# An antibody Fv against a RelE/ParE family toxin

The target was a RelE/ParE family toxin of a type II toxin-antitoxin system from the DPANN group of archaea. The site comprised its N-terminal loop, the following strand and the neighbouring helices.

Target sequence: MGVYKLIFDEVMIKQLKKIGKKTDLKNIVSKMLDKIEALGPDAGDLLDSRLKIYEMKMMHPPLRLYYKIVESKKEAYVFEYEMKTSEGKQQRTIDYIRDKMKSSES

Starting Fv: VH: QVQLVQSGAEVKKPGSSVKVSCKASGGSFSNSNINWVRQAPGQGLEWMGGIFILLDKANYAQKFQGRVTITADKSTSTAYMELSSLRSEDTAVYYCARVNGVYWRPVYGMDVWGQGTTVTVSS VL: QSVLTQPPSASGTPGQRVTISCSGSSSNIGINWVNWYQQLPGTAPKLLIYDNNKRPSGVPDRFSGSKSGTSASLAISGLQSEDEADYYCAARDGRTAQLVFGGGIKLTVL

Predicted complex (target, then binder):
Amino acid sequence: MGVYKLIFDEVMIKQLKKIGKKTDLKNIVSKMLDKIEALGPDAGDLLDSRLKIYEMKMMHPPLRLYYKIVESKKEAYVFEYEMKTSEGKQQRTIDYIRDKMKSSES
Amino acid sequence: QVQLVQSGAEVKKPGSSVKVSCKASGGSFSNSNINWVRQAPGQGLEWMGGIFILLDKANYAQKFQGRVTITADKSTSTAYMELSSLRSEDTAVYYCARVNGVYWRPVYGMDVWGQGTTVTVSS
Amino acid sequence: QSVLTQPPSASGTPGQRVTISCSGSSSNIGINWVNWYQQLPGTAPKLLIYDNNKRPSGVPDRFSGSKSGTSASLAISGLQSEDEADYYCAARDGRTAQLVFGGGIKLTVL
């Protein structure tokens, strides 16, 4: 059992600033982050095996949170979360994350 | 260029509580983790806990669980640490320190420190 | 006792290179990164090294950090009289997510 260091992307930071007084959403997001910290890759489902990108899902509300694992450093890079409104919107989010990772080569 | 300014020295009796403030200026308070570290006279540094301000999530060292409460007030850019059931061994200098809010937990690199607040517990 | 072990003191002469050690375990230094703090007498600690070997802005490159296995080292080259201070290593415990400090080491510049 490992403990992962969570690092937020700038998009995630902007989203956290926008939560405001939505206590329920703060609690949901906090619990997702705690789970990633404790379980890393086991906290979610693998989306991209080469880039080590994962998805956490909640169905009610339909929340999706995306993160990457760098196992050698015990790091979890948290990209963003979103409410899933359509398959097309979700795919655009995933494509954007993949493009960001390819250009950074981190 | 974040700066942290702490409240003044306090003298307390055993069994009482103390609440130390830490006011941030010159930067984004909400984009920070504020940690509390104490140092008893002639002793080393001891982490007490911290708060991730954007989600209002506090985390505490096991030694202090149940006695310490860490809070933040975004409207005044001020973090607080309250330690209850004071004992003589709680006599120490209490520091607040900042970690960049890009990290979920306040366990990585404290890059800005307050000046410290001396708390003396005596009967 | 501190979870991270540091010798209580070290010394060097101006211009010398000194190395300050910090011993931990597989649950902290072994799987997590190490930070170093300098504390001048009567002052608050100052971040000197983070993420094992990275320097914050304003810290001279004569300060360097390294990590091997469950141990970490802080090296100071070109030792100066103002380097006389207490030095603390710090690491995250991977099991408890707690921040742990070494006991500190007093560096004397002779």
């Amino acid at each position: 059992m490992g403990v992962y260091k969570l690092i937020f992307d700038e998009v995630m930071i902007k989203q956290l600033k926008k939560i405001g007084k939505k206590t329920d959403l703060k609690n949901i997001v906090s619990k997702m982050l705690d789970k990633i910290e404790a379980l890393g890759p086991d906290a979610g489902d693998l989306l991209d095996s080469r880039l080590k990108i994962y998805e956490m899902k909640m169905m009610h509300p339909p929340l999706r949170l995306y993160y990457k694992i760098v196992e050698s450093k015990k790091e979890a890079y948290v990209f963003e979360y979103e409410m899933k409104t359509s398959e097309g919107k979700q795919q655009r989010t995933i494509d954007y994350i993949r493009d960001k990772m390819k250009s950074s080569e981190s | 260029q974040v700066q942290l300014v702490q409240s003044g020295a306090e003298v307390k009796k055993p069994g009482s509580s103390v609440k130390v403030s830490c006011k941030a200026s010159g930067g984004s308070f909400s984009n920070s983790n504020i940690n509390w570290v104490r140092q008893a006279p002639g002793q080393g540094l001891e982490w007490m806990g911290g708060i991730f301000i954007l989600l209002d999530k506090a985390n505490y060292a096991q030694k202090f669980q149940g006695r310490v409460t860490i809070t933040a007030d975004k409207s005044t850019s001020t973090a607080y640490m309250e330690l209850s059931s004071l004992r003589s061994e709680d006599t120490a200098v209490y520091y607040c320190a900042r970690v960049n809010g890009v990290y979920w937990r306040p366990v990585y690199g404290m890059d800005v420190w307050g000046q410290g607040t001396t708390v003396t517990v005596s009967s | 006792q501190s979870v991270l072990t540091q010798p209580p003191s070290a010394s060097g002469t101006p211009g010398q290179r000194v190395t300050i050690s910090c011993s931990g375990s597989s649950s902290n230094i072994g799987i997590n990164w190490v930070n170093w703090y300098q504390q001048l007498p009567g002052t608050a600690p100052k971040l000197l090294i983070y993420d094992n070997n990275k320097r914050p802005s304003g810290v001279p490159d004569r300060f360097s950090g390294s990590k091997s296995g469950t141990s970490a080292s802080l090296a100071i080259s070109g030792l100066q009289s103002e380097d006389e201070a207490d030095y603390y290593c710090a690491a995250r415990d991977g099991r408890t997510a707690q921040l742990v400090f070494g006991g500190g080491i007093k560096l004397t510049v002779l």

Every structure and binding effect described here was predicted by computation, and none was measured. Binder residues carry H: (heavy chain) or L: (light chain), target residues have no prefix, and numbering is sequential along each chain. Each variant was built on and compared with the baseline, the best design at that point.

## CDR-H2 and the helical face

The first variant carried H:p.Leu55Ile, at a CDR-H2 leucine that lay against Leu16 and Lys26. The predicted effect on binding was negligible, and the edit was not kept. Isoleucine retained both contacts, reached Ile19 and made a backbone hydrogen bond to Lys26, while CDR-H3 lost contacts with Ile7 and Phe8. Either aliphatic side chain appeared to suit this position.

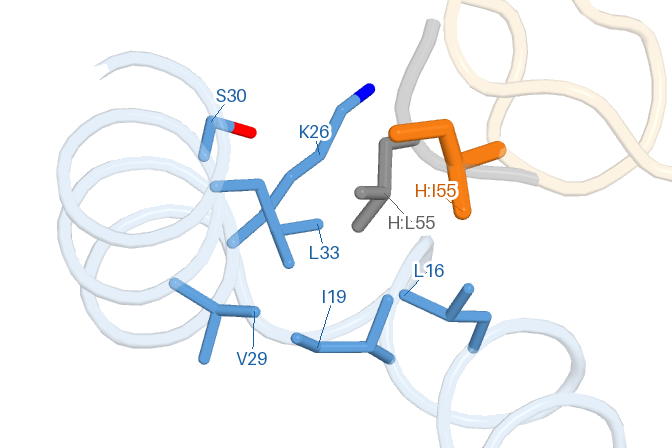
H:p.Leu55Ile near Leu16, Ile19 and Lys26, with the old side chain gray, the new one orange and target residues blue. Dashes in these pictures mark polar contacts in a single prediction; a bond that most other predictions lack is treated as absent in the text.

H:p.Leu55Asp put a carboxylate in place of the same leucine beside Leu16 and Lys26. It was predicted to disfavor complex formation strongly and was discarded. This variant could not be placed reliably on the target, so its contacts were unknown. Burying a charge against a hydrophobic surface probably cost more than the nearby Lys26 could repay.

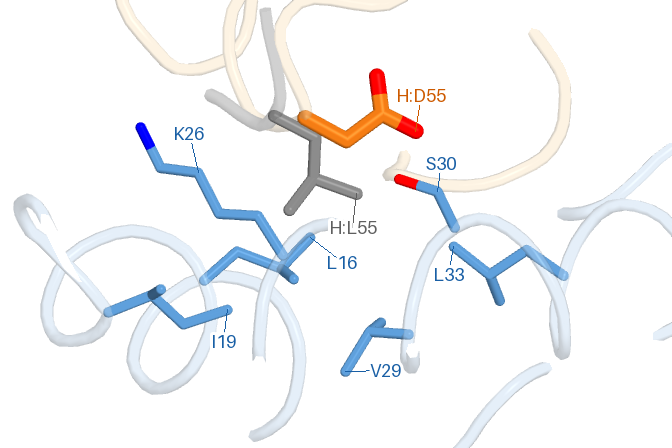
H:p.Leu55Asp, overlaid on the earlier design's pose, near Leu16, Ile19 and Lys26.

## The N-terminal loop and strand

L:p.Gly94Tyr added a ring to CDR-L3, where glycine had only grazed Val3. This binder was predicted to engage the target about as tightly as the baseline, which stayed unchanged. The tyrosine and L:Ile31 both settled against Val3, but CDR-H3 lost its backbone hydrogen bonds to Leu6 and Phe8. The gains and losses may have cancelled.

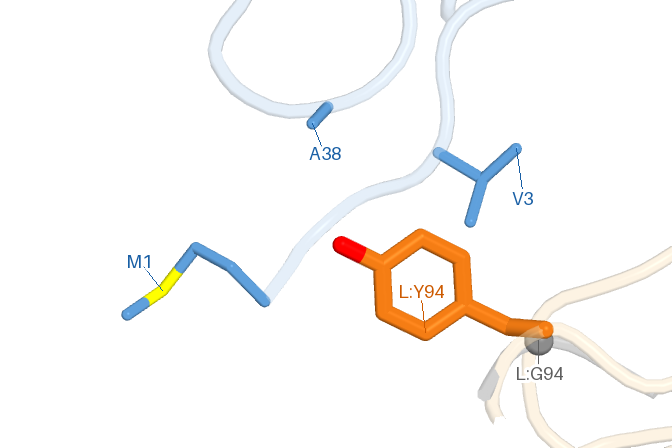
L:p.Gly94Tyr near Met1, Val3 and Ala38, with the old binder overlaid on the new pose.

The next variant combined H:p.Phe52Val, at a ring touching Phe8 and Leu16, with L:p.Gly94Ser beside Val3. The pair had essentially no computed effect and was not retained. Valine made no lasting target contact, and serine only brushed Val3. The ring therefore seemed dispensable, although neither edit was tested alone.

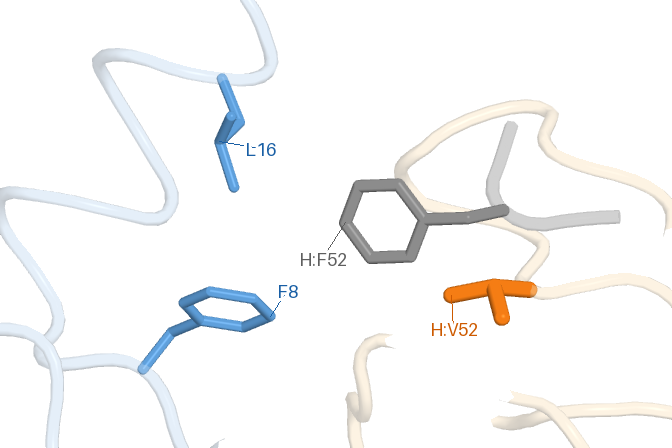
H:p.Phe52Val with Phe8 and Leu16.

H:p.Val102Ile and H:p.Tyr108Trp enlarged two CDR-H3 residues. The valine had touched Phe8 and paired with its backbone, and the tyrosine had rested on Lys5. Together the edits were predicted to disfavor complex formation strongly, and both were dropped. Isoleucine contacted Phe8 and Ile13 and tryptophan stayed on Lys5, but the backbone bonds to Phe8 and Leu6 disappeared. The extra bulk may have shifted the loop. However, L:p.Gly94Tyr had lost the same bonds without penalty, so their loss was an incomplete explanation.

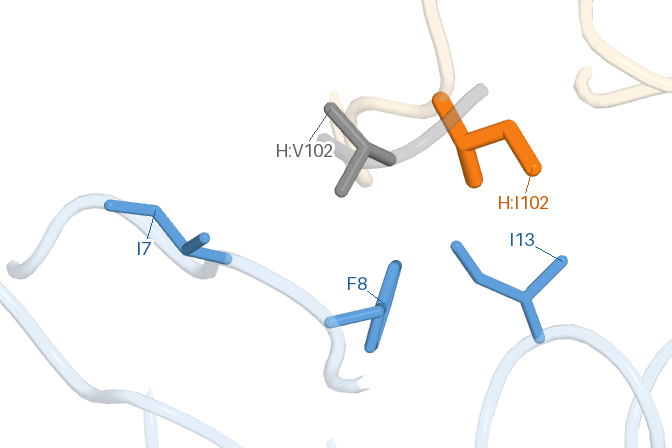
H:p.Val102Ile with Ile7, Phe8 and Ile13.

## The light-chain periphery

L:p.Asp93Glu lengthened an acidic CDR-L3 residue that had no persistent target contact. The computed effect was favorable, and this variant became the baseline. Glutamate also stayed off the target, while nearby L:Arg95 came to rest on Val3. An indirect effect on loop shape was plausible, though the contacts did not establish it.

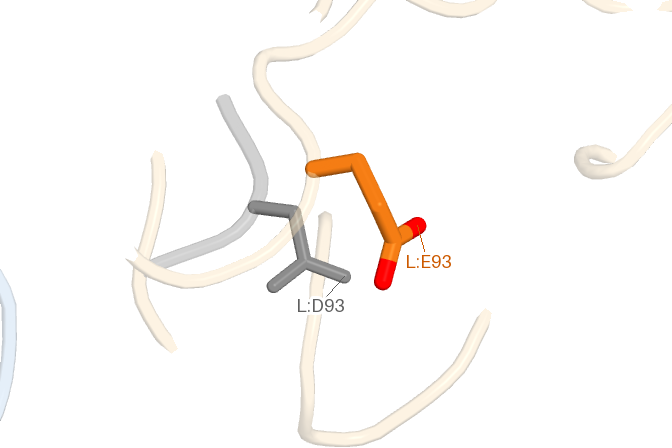
L:p.Asp93Glu, with no target residue close enough to be drawn.

L:p.Asn32Phe replaced a CDR-L1 asparagine that likewise lacked a stable partner. In the prediction it left complex formation about unaffected, and it was not kept. The new ring lay against Val3. As with tyrosine at position L:94, covering Val3 with an aromatic group seemed to offer little.

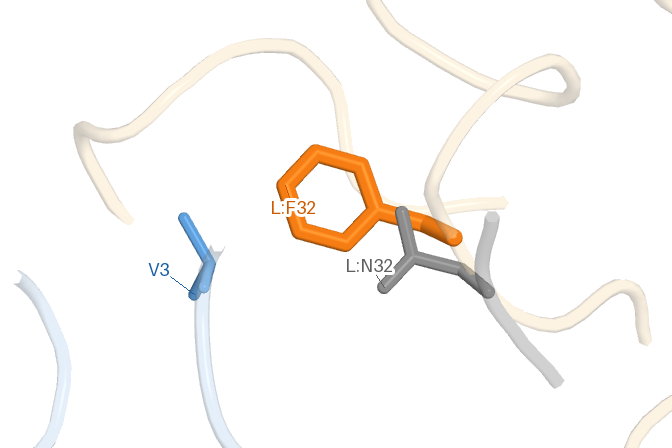
L:p.Asn32Phe with Val3.

L:p.Lys54Glu reversed a charge in CDR-L2, where the lysine had stood clear of the target. This binder was expected to engage less tightly than the baseline and was set aside. Glutamate found no partner either. Elsewhere, CDR-L1 gained contacts with Val3 and H:Leu55 reached Ile19, so the contacts did not explain the decline.

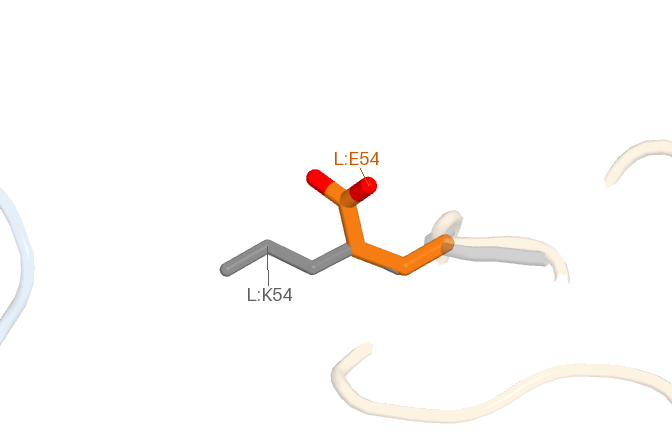
L:p.Lys54Glu, with the old binder overlaid on the new pose and no target residue close enough to be drawn.

## CDR-H1 beside Ile13 and Lys17

H:p.Asn31Gly removed a side chain that had lightly touched Ile13 and Lys17. The predicted effect was unfavorable, and the baseline stood. Glycine held neither residue, and CDR-H3 lost its backbone bonds to Leu6 and Phe8, although contacts with Glu37 and Val3 appeared elsewhere. A more flexible CDR-H1 with less reach may have been responsible.

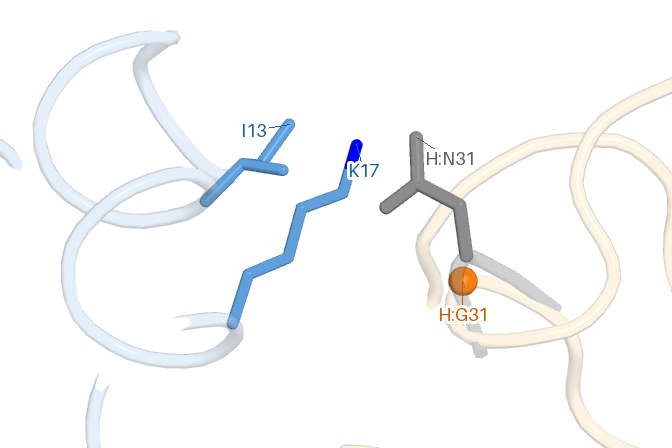
H:p.Asn31Gly with Ile13 and Lys17.

H:p.Asn31Glu changed the same asparagine, together with H:p.Phe29Ile at a residue without sustained target contact. The pair was predicted to favor complex formation, and both edits entered the baseline. Glutamate lay along Ile13 and Lys17 and formed a salt bridge with Lys17, while H:Ile29 stayed off the target. H:Leu54 also reached Ile13, and H:Asp56 paired with Lys26. Better charge matching was a likely reason, but a contribution from H:Ile29 through loop shape could not be separated out.

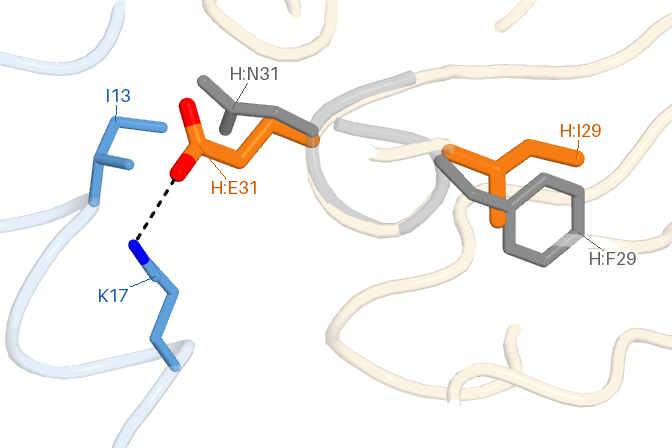
H:p.Asn31Glu and H:p.Phe29Ile with Ile13 and Lys17.

## Around Lys5 and Val3

L:p.Trp33Glu replaced a CDR-L1 ring that, in this baseline, leaned on the target's Lys5 and Lys74. The binder bearing it was predicted to engage more tightly and became the new baseline. Glutamate formed a salt bridge with Lys5, while the Lys74 contact and the backbone bond from H:Trp104 to Leu6 were lost. This lysine-rich patch apparently suited an opposite charge better than an aromatic face.

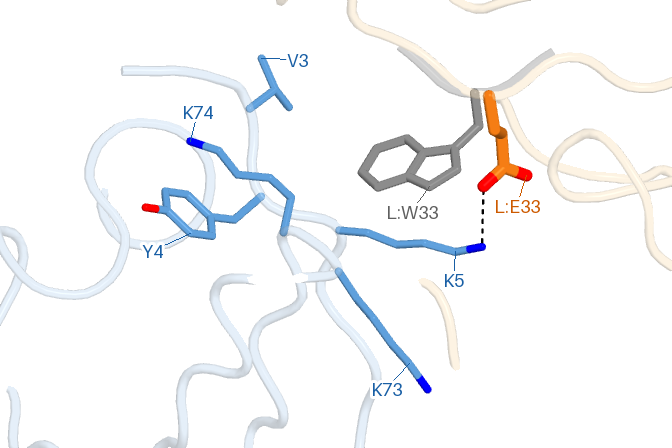
L:p.Trp33Glu with the target's Val3, Tyr4, Lys5, Lys73 and Lys74.

L:p.Arg95Trp exchanged an arginine that touched Val3 and hydrogen-bonded to the Met1 backbone. The computed effect was strongly unfavorable, and the edit was dropped. Tryptophan kept the Val3 contact but lost the bond to Met1, while H:Trp104 regained its bond to Leu6. Either the missing polar contact or a poor fit of the rigid ring could have contributed, and this variant alone could not distinguish them.

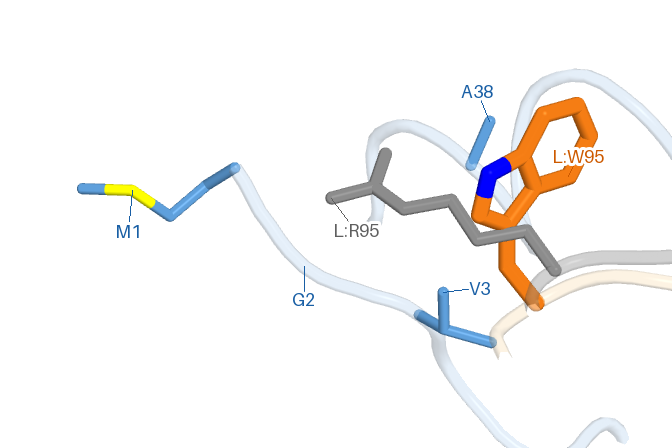
L:p.Arg95Trp with Met1, Gly2, Val3 and Ala38.

H:p.Tyr108Asn and L:p.Glu33Gln altered two partners of Lys5, the ring resting on it and the carboxylate paired with it. The combination was predicted to disfavor complex formation strongly and was not kept. Asparagine scarcely reached Lys5, and glutamine made no lasting contact. H:Val107 moved against Lys5, but hydrogen bonds to Phe8 and Met1 were lost. Removing both aromatic packing and charge pairing at Lys5 probably caused the decline, with each edit's share unknown.

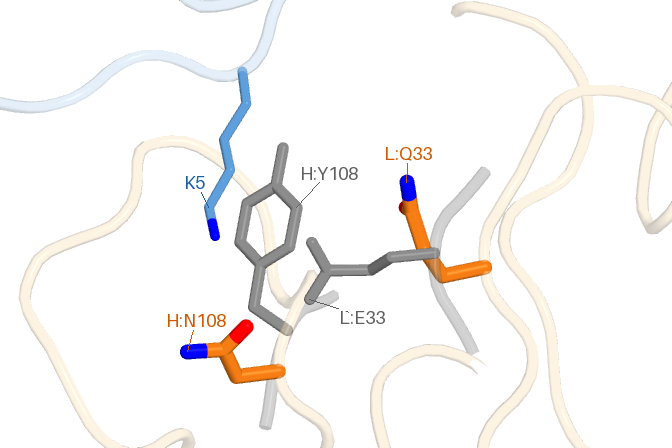
H:p.Tyr108Asn and L:p.Glu33Gln with Lys5.

L:p.Arg95Ser shortened the arginine that contacted Met1 and Val3. This binder was expected to engage about as tightly as the baseline, so arginine remained. Serine only skimmed both residues. The arginine's contacts thus seemed dispensable, which pointed to the bulk or hydrophobicity of tryptophan as the likelier cause of the earlier penalty at this position.

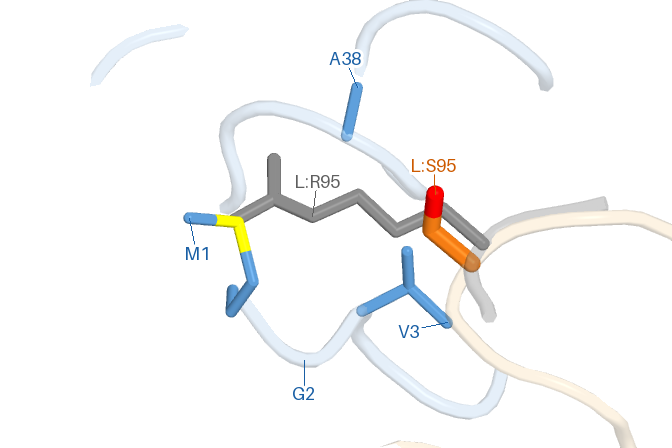
L:p.Arg95Ser with Met1, Gly2, Val3 and Ala38.

## CDR-H2 beside Leu16

H:p.Leu54Tyr replaced a leucine nestled against Ile13, Leu16 and Lys17. The predicted effect was strongly unfavorable, and leucine was retained. Tyrosine touched the same residues, but H:Glu31 lost its contact with Ile13. The larger ring may have crowded this neighbour, although so small a contact change did not fully account for the penalty.

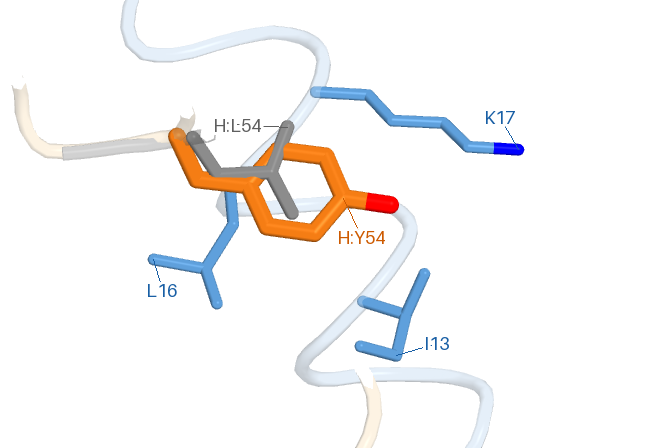
H:p.Leu54Tyr with Ile13, Leu16 and Lys17.

## The whole interface

The best design carried H:p.Phe29Ile, H:p.Asn31Glu, L:p.Trp33Glu and L:p.Asp93Glu. Its predicted binding was far better than that of the starting Fv, and its interface was modelled with confidence.

Final Fv: VH: QVQLVQSGAEVKKPGSSVKVSCKASGGSISESNINWVRQAPGQGLEWMGGIFILLDKANYAQKFQGRVTITADKSTSTAYMELSSLRSEDTAVYYCARVNGVYWRPVYGMDVWGQGTTVTVSS VL: QSVLTQPPSASGTPGQRVTISCSGSSSNIGINEVNWYQQLPGTAPKLLIYDNNKRPSGVPDRFSGSKSGTSASLAISGLQSEDEADYYCAAREGRTAQLVFGGGIKLTVL

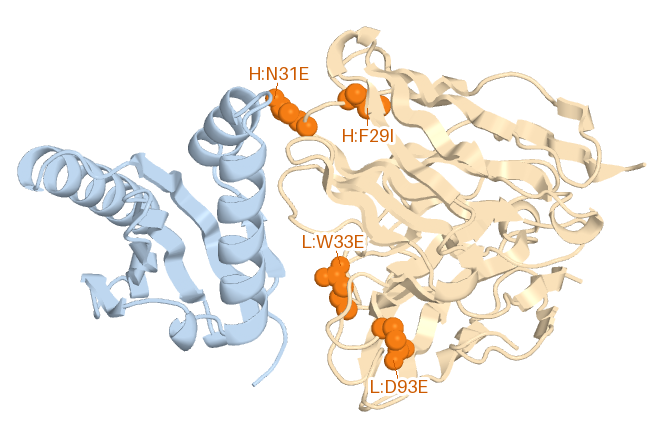
The final complex, with the target pale blue, the binder pale orange and side chains that differ from the start as orange spheres.

The predictions favored a hydrophobic centre bordered by complementary charges. H:Trp104 lay against Leu6, Phe8, Ser30 and Leu33 and hydrogen-bonded to Asp34, and H:Tyr103 covered Lys5 and Ile7, though neither was varied. H:Val102 paired with the Phe8 backbone. Around Leu16, aliphatic side chains fared best: leucine at H:54, and leucine or isoleucine at H:55.

At the border, the favored design met the target's lysines with acids: H:Glu31 at Lys17, H:Asp56 at Lys26 and L:Glu33 at Lys5, which also had H:Tyr108 against it. The unvaried H:Arg105 paired with Asp34 and Glu37, and L:Arg92 with Glu37. Away from direct contact, glutamate was preferred to aspartate at L:93, and lysine to glutamate at L:54.

The predictions argued against aspartate at H:55, glycine at H:31 and large aromatics at H:54 or L:95. They also disfavored enlarging H:102 and H:108 together, or taking both the ring and the acid away from Lys5. Extra aromatic packing on Val3 brought no predicted gain, whereas the variants that added salt bridges to the target's lysines did.